# Mutations in a three-helix minibinder against a peroxiredoxin

## The target and its site

The target is a peroxiredoxin from Microbacterium, possibly a single domain of the full protein. Peroxiredoxins are enzymes that reduce peroxides by means of a reactive cysteine.

Target sequence: MLSIGDVAPEFDLPDQHGRRLRLSDLRGTRTVLVFLPLAFSAVCAGELEQLSADERIFEAAGAEVVGVTVDSMFSLRAWADSVATSIRLLSDFWPHGAVSARYEAFDAARGRAQRVTVAIDGEGRVVTTFSTPADRARTTEMYVSALAEFDRSA

The site combines greasy and charged features. M73, F74, S75, R77 and A78 lie in helices, and D12, G18 and R20 in strands. Loops supply F40, V70, D71, S72, F93, W94, P95 and H96. F74, F93 and W94 offer broad aromatic surfaces, while R20, R77, D12 and D71 offer charges.

The binder is a 65-residue minibinder with three helices.

Starting binder sequence: MPERAAELERLLREAMEAAGIDPEEFEYAVSDFEAYIEENGIDPEAADELYEEFLEALLEEVRNI

Predicted structure:
């Protein structure tokens, strides 16, 4: 995983609506990048629902939550609609997993993202990272602990 | 191999319609591919083969929505 204090790798990816988001667009904002292995999987669906239900925690920390998968923007739109979430999901579809790999969050053997979370401050630096195995959802407590690190490094 | 790509585009638009996706949104996916080709300076003949690979991958994925 990336190290604390690293310059977070740049990206320029479409979201589920075809609107592009670059890391540089997020300067001045705290960002929580949530890499997710596969749209529609039970574990990922539960994680997306949890993030939507916990949106207030991120808002209180002044942080924007952004998901990243290797699925196409069309799969992500269908998935976001099925969960009824407004969380932005970025499509790292082509080249397959290229951004996920730069974030050290790509499983090349399976061709999908790993459950890696990267907290990035308003200056584009990594504040903390955490992960779980592919079969285990990240918990609200893990996100709360990561959000607290923003204030420690400020 | 323009003929292959045209066939894949037709199949993809049909799959998008079957999945309830406006076929006009296909252009957003294409612009992502085109940016990749330009950034890496890929020659036109290699780009045509990669485009077919892109369309095949996208078609398979949309059919599974």
């Amino acid at each position: 995983m990336l190290s604390i204090g690293d310059v977070a790798p740049e990206f320029d990816l479409p979201d589920q609506h075809g609107r592009r988001l670059r890391l540089s667009d997020l300067r001045g904002t705290r960002t929580v990048l949530v890499f997710l292995p596969l749209a529609f999987s039970a574990v990922c669906a539960g994680e997306l629902e949890q993030l939507s239900a916990d949106e207030r925690i991120f808002e209180a920390a002044g942080a924007e939550v952004v998901g990243v998968t290797v699925d196409s923007m069309f799969s992500l739109r269908a998935w976001a609609d099925s969960v009824a979430t407004s969380i932005r999901l970025l499509s790292d579809f082509w080249p397959h997993g290229a951004v996920s790999a730069r974030y050290e969050a790509f499983d090349a053997a399976r061709g999908r993202a790993q459950r890696v979370t990267v907290a990035i401050d308003g200056e584009g630096r990594v504040v903390t990272t955490f992960s779980t195995p592919a079969d285990r959802a990240r918990t609200t407590e893990m996100y709360v602990s990561a959000l607290a690190e923003f204030d420690r490094s400020a | 191999m323009p003929e292959r790509a045209a066939e894949l585009e037709r199949l993809l638009r049909e799959a998008m319609e079957a999945a309830g996706i406006d076929p006009e949104e296909f252009e957003y996916a294409v612009s992502d591919f085109e940016a990749y080709i330009e950034e890496n300076g890929i020659d036109p003949e290699a780009a045509d083969e990669l485009y077919e690979e892109f369309l095949e991958a996208l078609l398979e994925e949309v059919r599974n929505i």

All structures and binding outcomes here are computed by prediction models; none is measured in a laboratory. Each design is compared with the incumbent, the best design so far, which at first is the starting binder.

## Helix 1 against F74

The first design carries M16->W. M16 sits on binder helix 1, where its flexible, nonpolar side chain lies against target F74. Binder with M16->W is predicted to be a far weaker hit than the incumbent, so M16 stays. The model gives no reliable placement for W16, so its contacts cannot be read. A likely reason is size: tryptophan is much bulkier than methionine and may not fit beside F74.

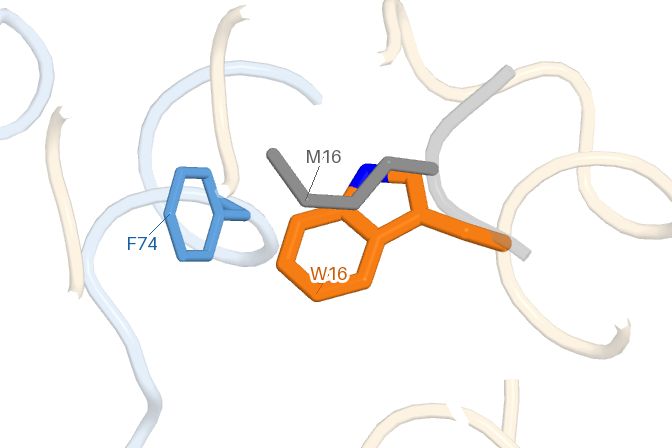
Close-up of M16->W beside target F74, with the old side chain in gray, the new one in orange and the target in blue. Only one of the repeated predictions is pictured each time, with dashes for its possible hydrogen bonds; a bond that most other predictions lack is treated as absent in the text.

## Helix 3 against F93 and W94

The next design combines E25->S on helix 2 with F54->Y on helix 3. E25 only grazes target F74, whereas F54 lies against both F93 and W94. The predicted effect of the pair on binding, judged against the incumbent, is neutral, and neither mutation is carried forward. In the model, S25 rests on F74, Y54 keeps both aromatic contacts, and binder D32 also reaches M73. Tyrosine retains the aromatic ring of phenylalanine, which probably explains why the contacts at F93 and W94 survive.

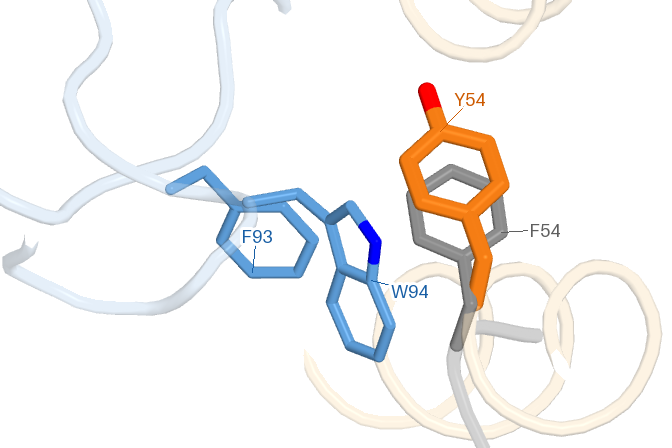
Close-up of F54->Y with target residues F93 and W94.

Two more helix 3 positions change together in the design with E53->D and L58->R. E53 lightly touches W94, and L58 packs its nonpolar side chain between F74 and F93. Against the target, this variant is predicted to perform far worse than the incumbent, which is retained. Neither new side chain has a trustworthy position. The likelier problem is placing a charged arginine where leucine meets two aromatic residues, although the pair does not separate its two mutations.

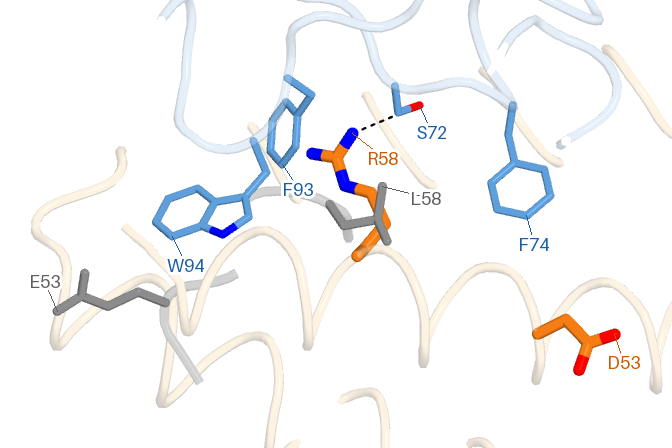
Close-up of L58->R and E53->D with target residues S72, F74, F93 and W94.

L50->H is tested alone. L50 is also on helix 3, at the margin of the interface, with only slight contact to W94. Binder with L50->H is predicted to be a weaker hit than the incumbent, and L50 remains. H50 is not placed with confidence, and such a slight starting contact does not explain the loss.

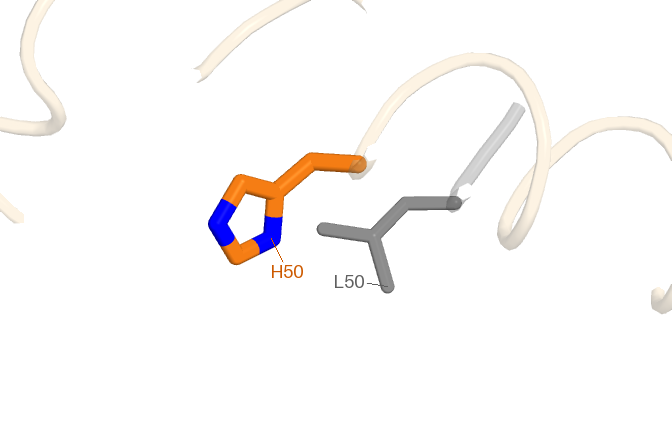
Close-up of L50->H, with no target residue close enough to be drawn.

## Helix 2 along R20 and the far end of helix 3

Three mutations come together in the next design: D32->Q and Y36->V on helix 2, and I65->L in the C-terminal loop. D32 forms a salt bridge with target R20 and touches P14, Y36 lies against W94 and P95, and I65 covers F74 and S75. The predicted effect of the trio on binding, judged against the incumbent, is a reduction, so all three original residues stay. None of the replacements is reliably positioned. One plausible cause is that neutral glutamine cannot form the salt bridge that D32 makes with R20, but the trio does not show which mutation is responsible.

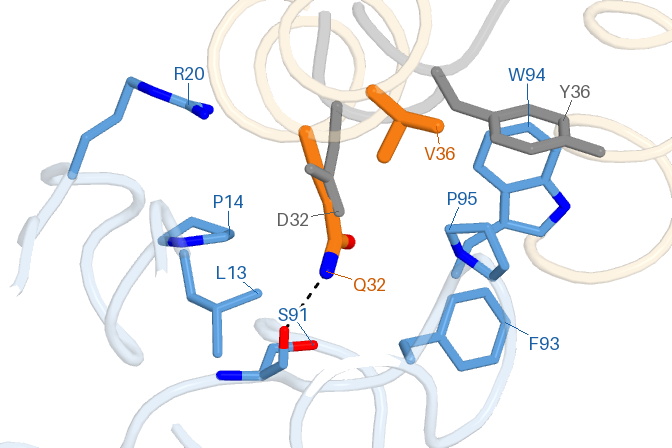
Close-up of D32->Q and Y36->V with target residues L13, P14, R20, S91, F93, W94 and P95.

The next design pairs A35->R on helix 2 with A57->R on helix 3. A35 has no steady contact with the target, and A57 just reaches F93. Against the target, the double mutant is predicted to perform better than the incumbent, and it becomes the new incumbent with both arginines. R35 forms a salt bridge with D12 and packs along R20, despite the like charge there. R57 packs on F93 and H96 and hydrogen-bonds to H96, while L50 and E53 now rest more firmly on W94. The new charge pairing with D12 probably contributes, though the two arginines are not tested apart.

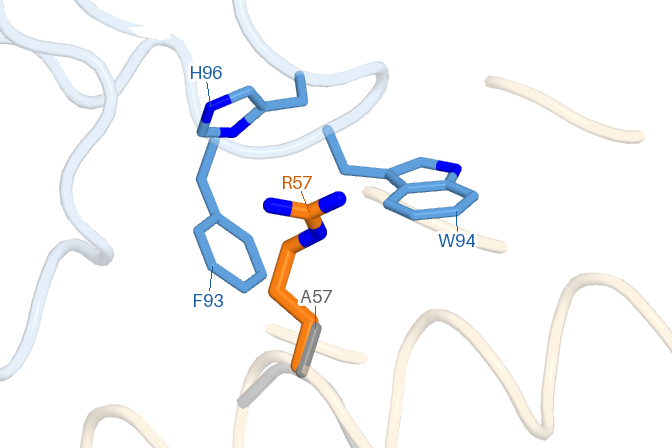
Close-up of A57->R with target residues F93, W94 and H96.

D32 changes again in the design with D32->M and E53->W. In the incumbent, D32 still bridges to R20 and touches P14, and E53 packs on W94. Binder with D32->M and E53->W is predicted to be a far weaker hit than the incumbent, so both acidic residues remain. Neither new side chain is placed dependably. Methionine carries no charge to pair with R20, which may account for part of the loss; the share due to W53 is unknown.

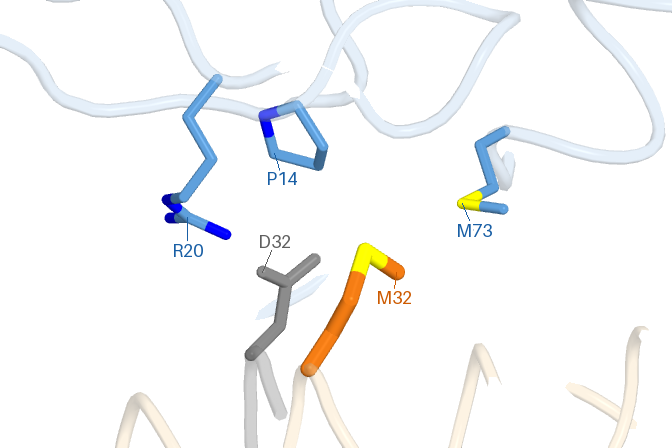
Close-up of D32->M with target residues P14, R20 and M73.

## R77, H96 and the S72 loop

The next design shortens one side chain and swaps another, with E25->D on helix 2 and L50->M on helix 3. E25 now packs on F74 and forms a salt bridge with R77, while L50 packs on W94. The predicted effect of the pair on binding, judged against the incumbent, is a reduction, and neither mutation is kept. D25 holds the salt bridge but no longer packs on F74, and M50 makes only marginal contact with W94. Aspartate is shorter than glutamate, so it may keep the charge pairing yet cover less of the aromatic surface.

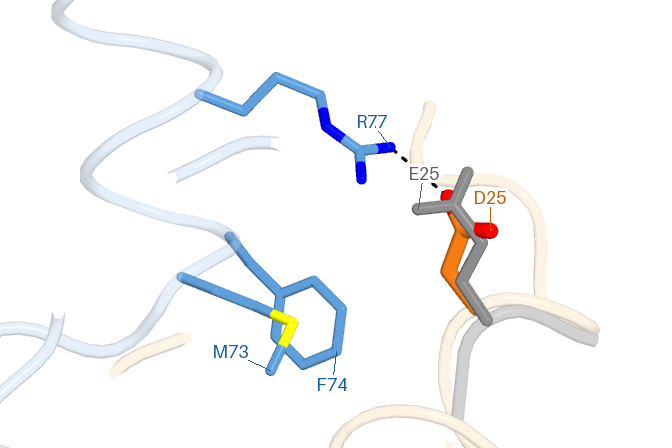
Close-up of E25->D with target residues M73, F74 and R77.

A triple mutant follows, with E25->R, E53->Q and R57->I. The residues replaced are E25, bridged to R77 and packed on F74; E53, resting on W94; and R57, which packs on F93 and H96 and hydrogen-bonds to H96. Against the target, the triple mutant is predicted to perform far worse than the incumbent, which stays unchanged. The model places none of the three new side chains confidently. At position 25, arginine would set a positive charge near the positive R77, a probable contributor among three changes that cannot be separated.

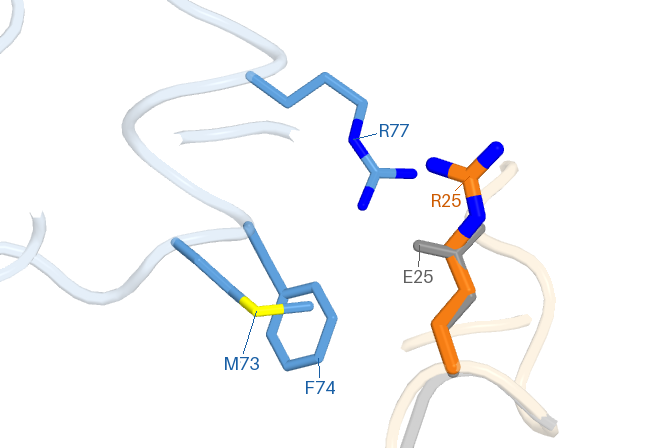
Close-up of E25->R, laid onto the earlier design's pose, with target residues M73, F74 and R77.

On helix 3, E53->D is now combined with E61->R. E53 packs on W94. E61 packs on D71, S72 and F93, and its side chain hydrogen-bonds to the S72 backbone and to S72 and S75, even though D71 carries a like charge nearby. Binder with E53->D and E61->R is predicted to be a far weaker hit than the incumbent, so both glutamates stay. The new side chains have no reliable positions. Losing the hydrogen bonds of E61 is a reasonable explanation, but E53->D may also contribute.

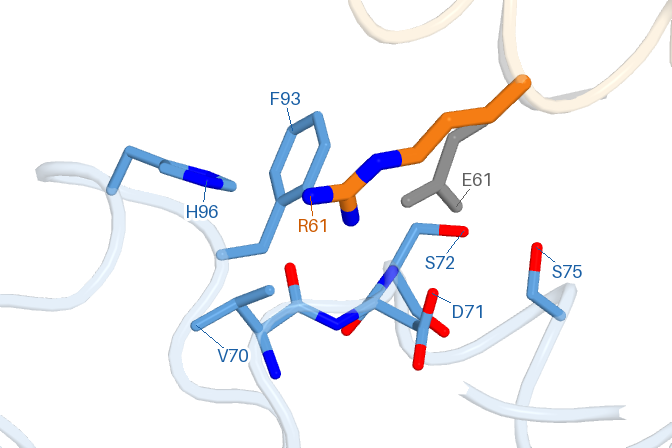
Close-up of E61->R, laid onto the earlier design's pose, with target residues V70, D71, S72, S75, F93 and H96.

## M73, W94 and R20

The next design joins Y28->F on helix 2 with L50->Q on helix 3. Y28 packs on M73, and L50 packs on W94. The predicted effect of the pair on binding, judged against the incumbent, is an improvement, and both mutations enter the new incumbent. F28 keeps its contact with M73, while Q50 both packs on W94 and hydrogen-bonds to it. That added hydrogen bond may help, although the benefit cannot be assigned to either mutation alone.

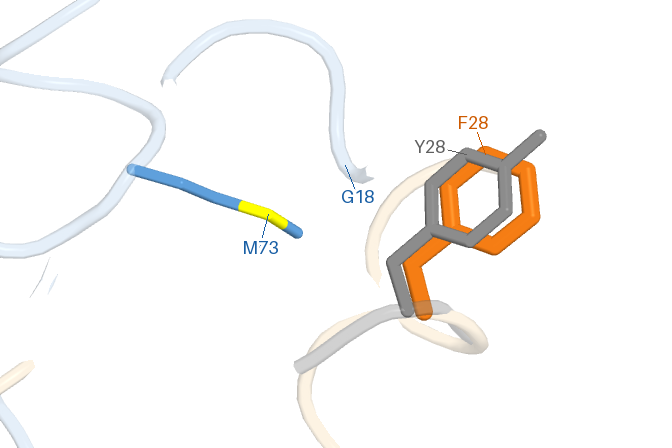
Close-up of Y28->F with target residues G18 and M73.

D32->E on helix 2, A46->E on helix 3 and I65->L in the C-terminal loop come next. D32 bridges to R20 and touches P14, A46 has no steady target contact, and I65 packs on F74 and S75. Against the target, this triple mutant is predicted to perform better than the incumbent, and all three mutations are carried forward. E32 keeps the salt bridge but not the P14 contact, E46 remains free of the target, and L65 covers the same two residues as before. Elsewhere, F28 also touches G18, and R57 hydrogen-bonds to H96. These modest shifts do not clearly explain the gain.

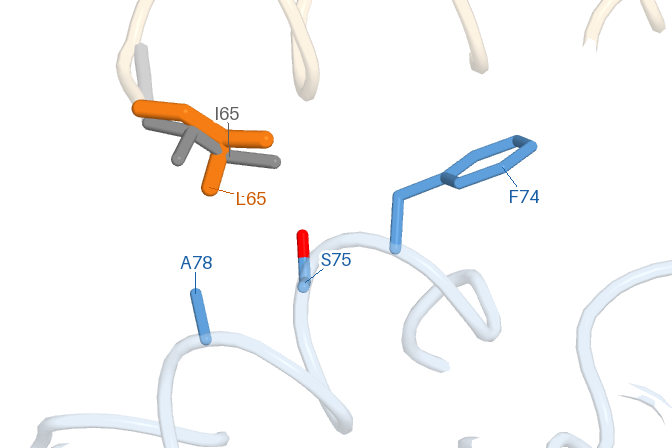
Close-up of I65->L with target residues F74, S75 and A78.

## The W94 face

The next design carries E53->Q and F54->Q, neighbors on helix 3. E53 packs on W94, and F54 packs on both F93 and W94. Binder with E53->Q and F54->Q is predicted to be a far weaker hit than the incumbent, and both original residues stay. Neither glutamine is confidently placed. The loss of an aromatic ring at position 54, between two aromatic target residues, is a likely factor, with the part played by Q53 unresolved.

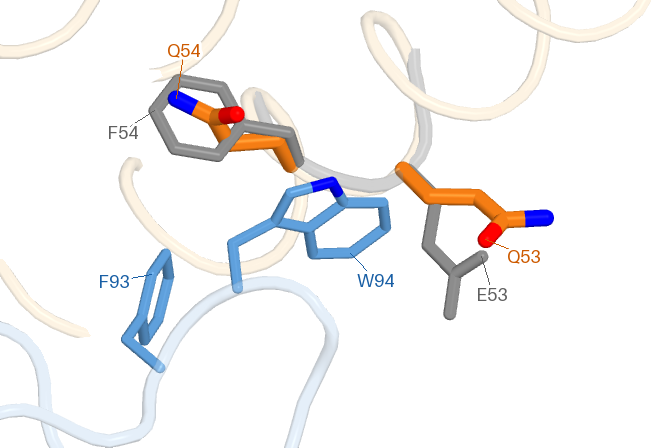
Close-up of F54->Q and E53->Q with target residues F93 and W94.

W94 is also the partner of both positions in the design with F33->M on helix 2 and Q50->W on helix 3. F33 packs on W94, and Q50 packs on it and hydrogen-bonds to it. The predicted effect of the pair on binding, judged against the incumbent, is a large reduction, so F33 and Q50 remain. The model offers no dependable position for M33 or W50. Replacing the ring of F33 may weaken the aromatic contact with W94, but the bulk of W50 could matter just as much.

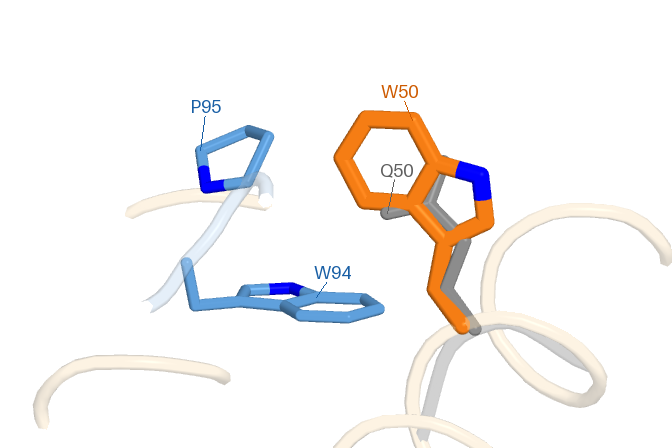
Close-up of Q50->W with target residues W94 and P95.

## Helix 1 and its outer surface

M16->F returns to the helix 1 position that faces F74, this time as a single mutation. M16 still packs on that residue. Against the target, the M16->F variant is predicted to perform better than the incumbent, and F16 is carried forward. F16 also packs on F74. Phenylalanine brings an aromatic ring to an aromatic partner and is smaller than tryptophan, which may be why it suits this position.

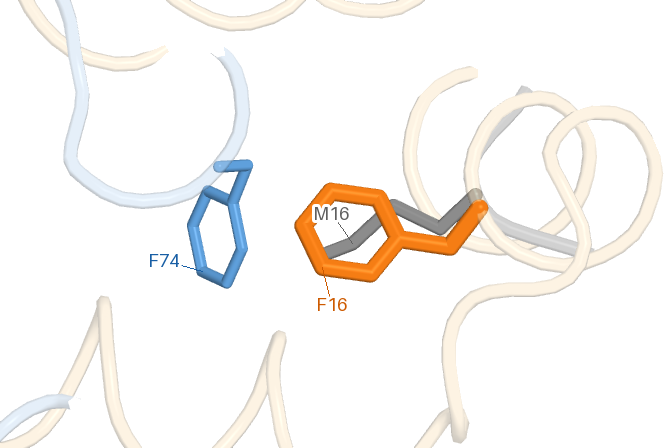
Close-up of M16->F with target residue F74.

A6->R on helix 1 and S31->A on helix 2 are tested together. Neither A6 nor S31 has a steady contact with the target. Binder with A6->R and S31->A is predicted to be a comparable hit to the incumbent, and neither mutation is adopted. R6 and A31 also make no steady contact, which is consistent with the small effect.

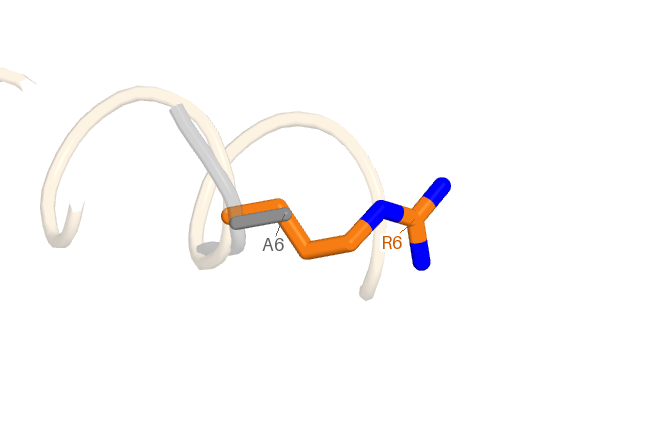
Close-up of A6->R, with no target residue close enough to be drawn.

## The final design

The best design overall is the one completed by M16->F. Relative to the starting binder it also carries Y28->F, D32->E, A35->R, A46->E, L50->Q, A57->R and I65->L. It is predicted to be a far stronger hit than the start, and its modelled interface is confident.

Final binder sequence: MPERAAELERLLREAFEAAGIDPEEFEFAVSEFERYIEENGIDPEEADEQYEEFLERLLEEVRNL

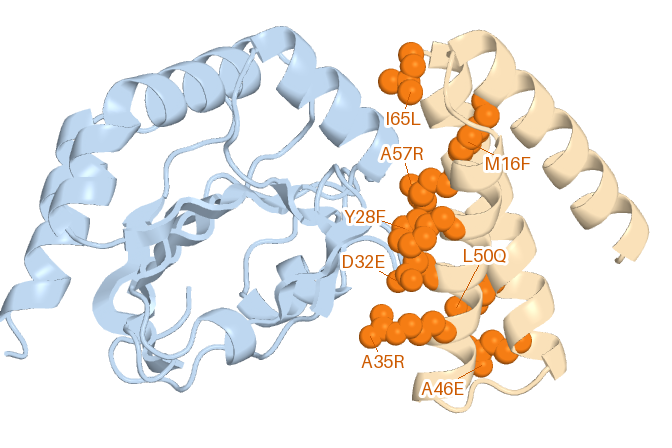
The whole final complex, with the target in pale blue, the binder in pale orange and the side chains that differ from the start as orange spheres.

## What this site wants from a binder

The predictions favor an interface built on aromatic and nonpolar packing, with charges placed opposite their partners. At position 16, facing F74, phenylalanine is favored over methionine and tryptophan is strongly disfavored; both were tested alone, so this is the clearest lesson. A29, I21 and L65 add nonpolar cover near F74. L58 bridges F74 and F93, where arginine is a poor prospect.

Against W94, the model relies on F33, Y36 and F54. Position 54 seems to tolerate tyrosine, but the pair that places glutamine there fares far worse. Q50 appears in a favored pair, while histidine alone is disfavored; methionine and tryptophan occur only in weaker combinations. E53 is best left alone, since every combination that changes it is predicted to be far weaker, although it is never tested by itself.

Charge needs matching. An acidic residue at position 32 suits R20, and E25 suits R77 while also covering F74. R35 pairs with D12, R57 reaches F93 and H96, and E61 hydrogen-bonds around S72 and S75. Most of these preferences rest on combined mutations, so they are guides rather than isolated effects. What the predictions advise against is removing these charges, reversing them, or placing oversized side chains in the aromatic contacts.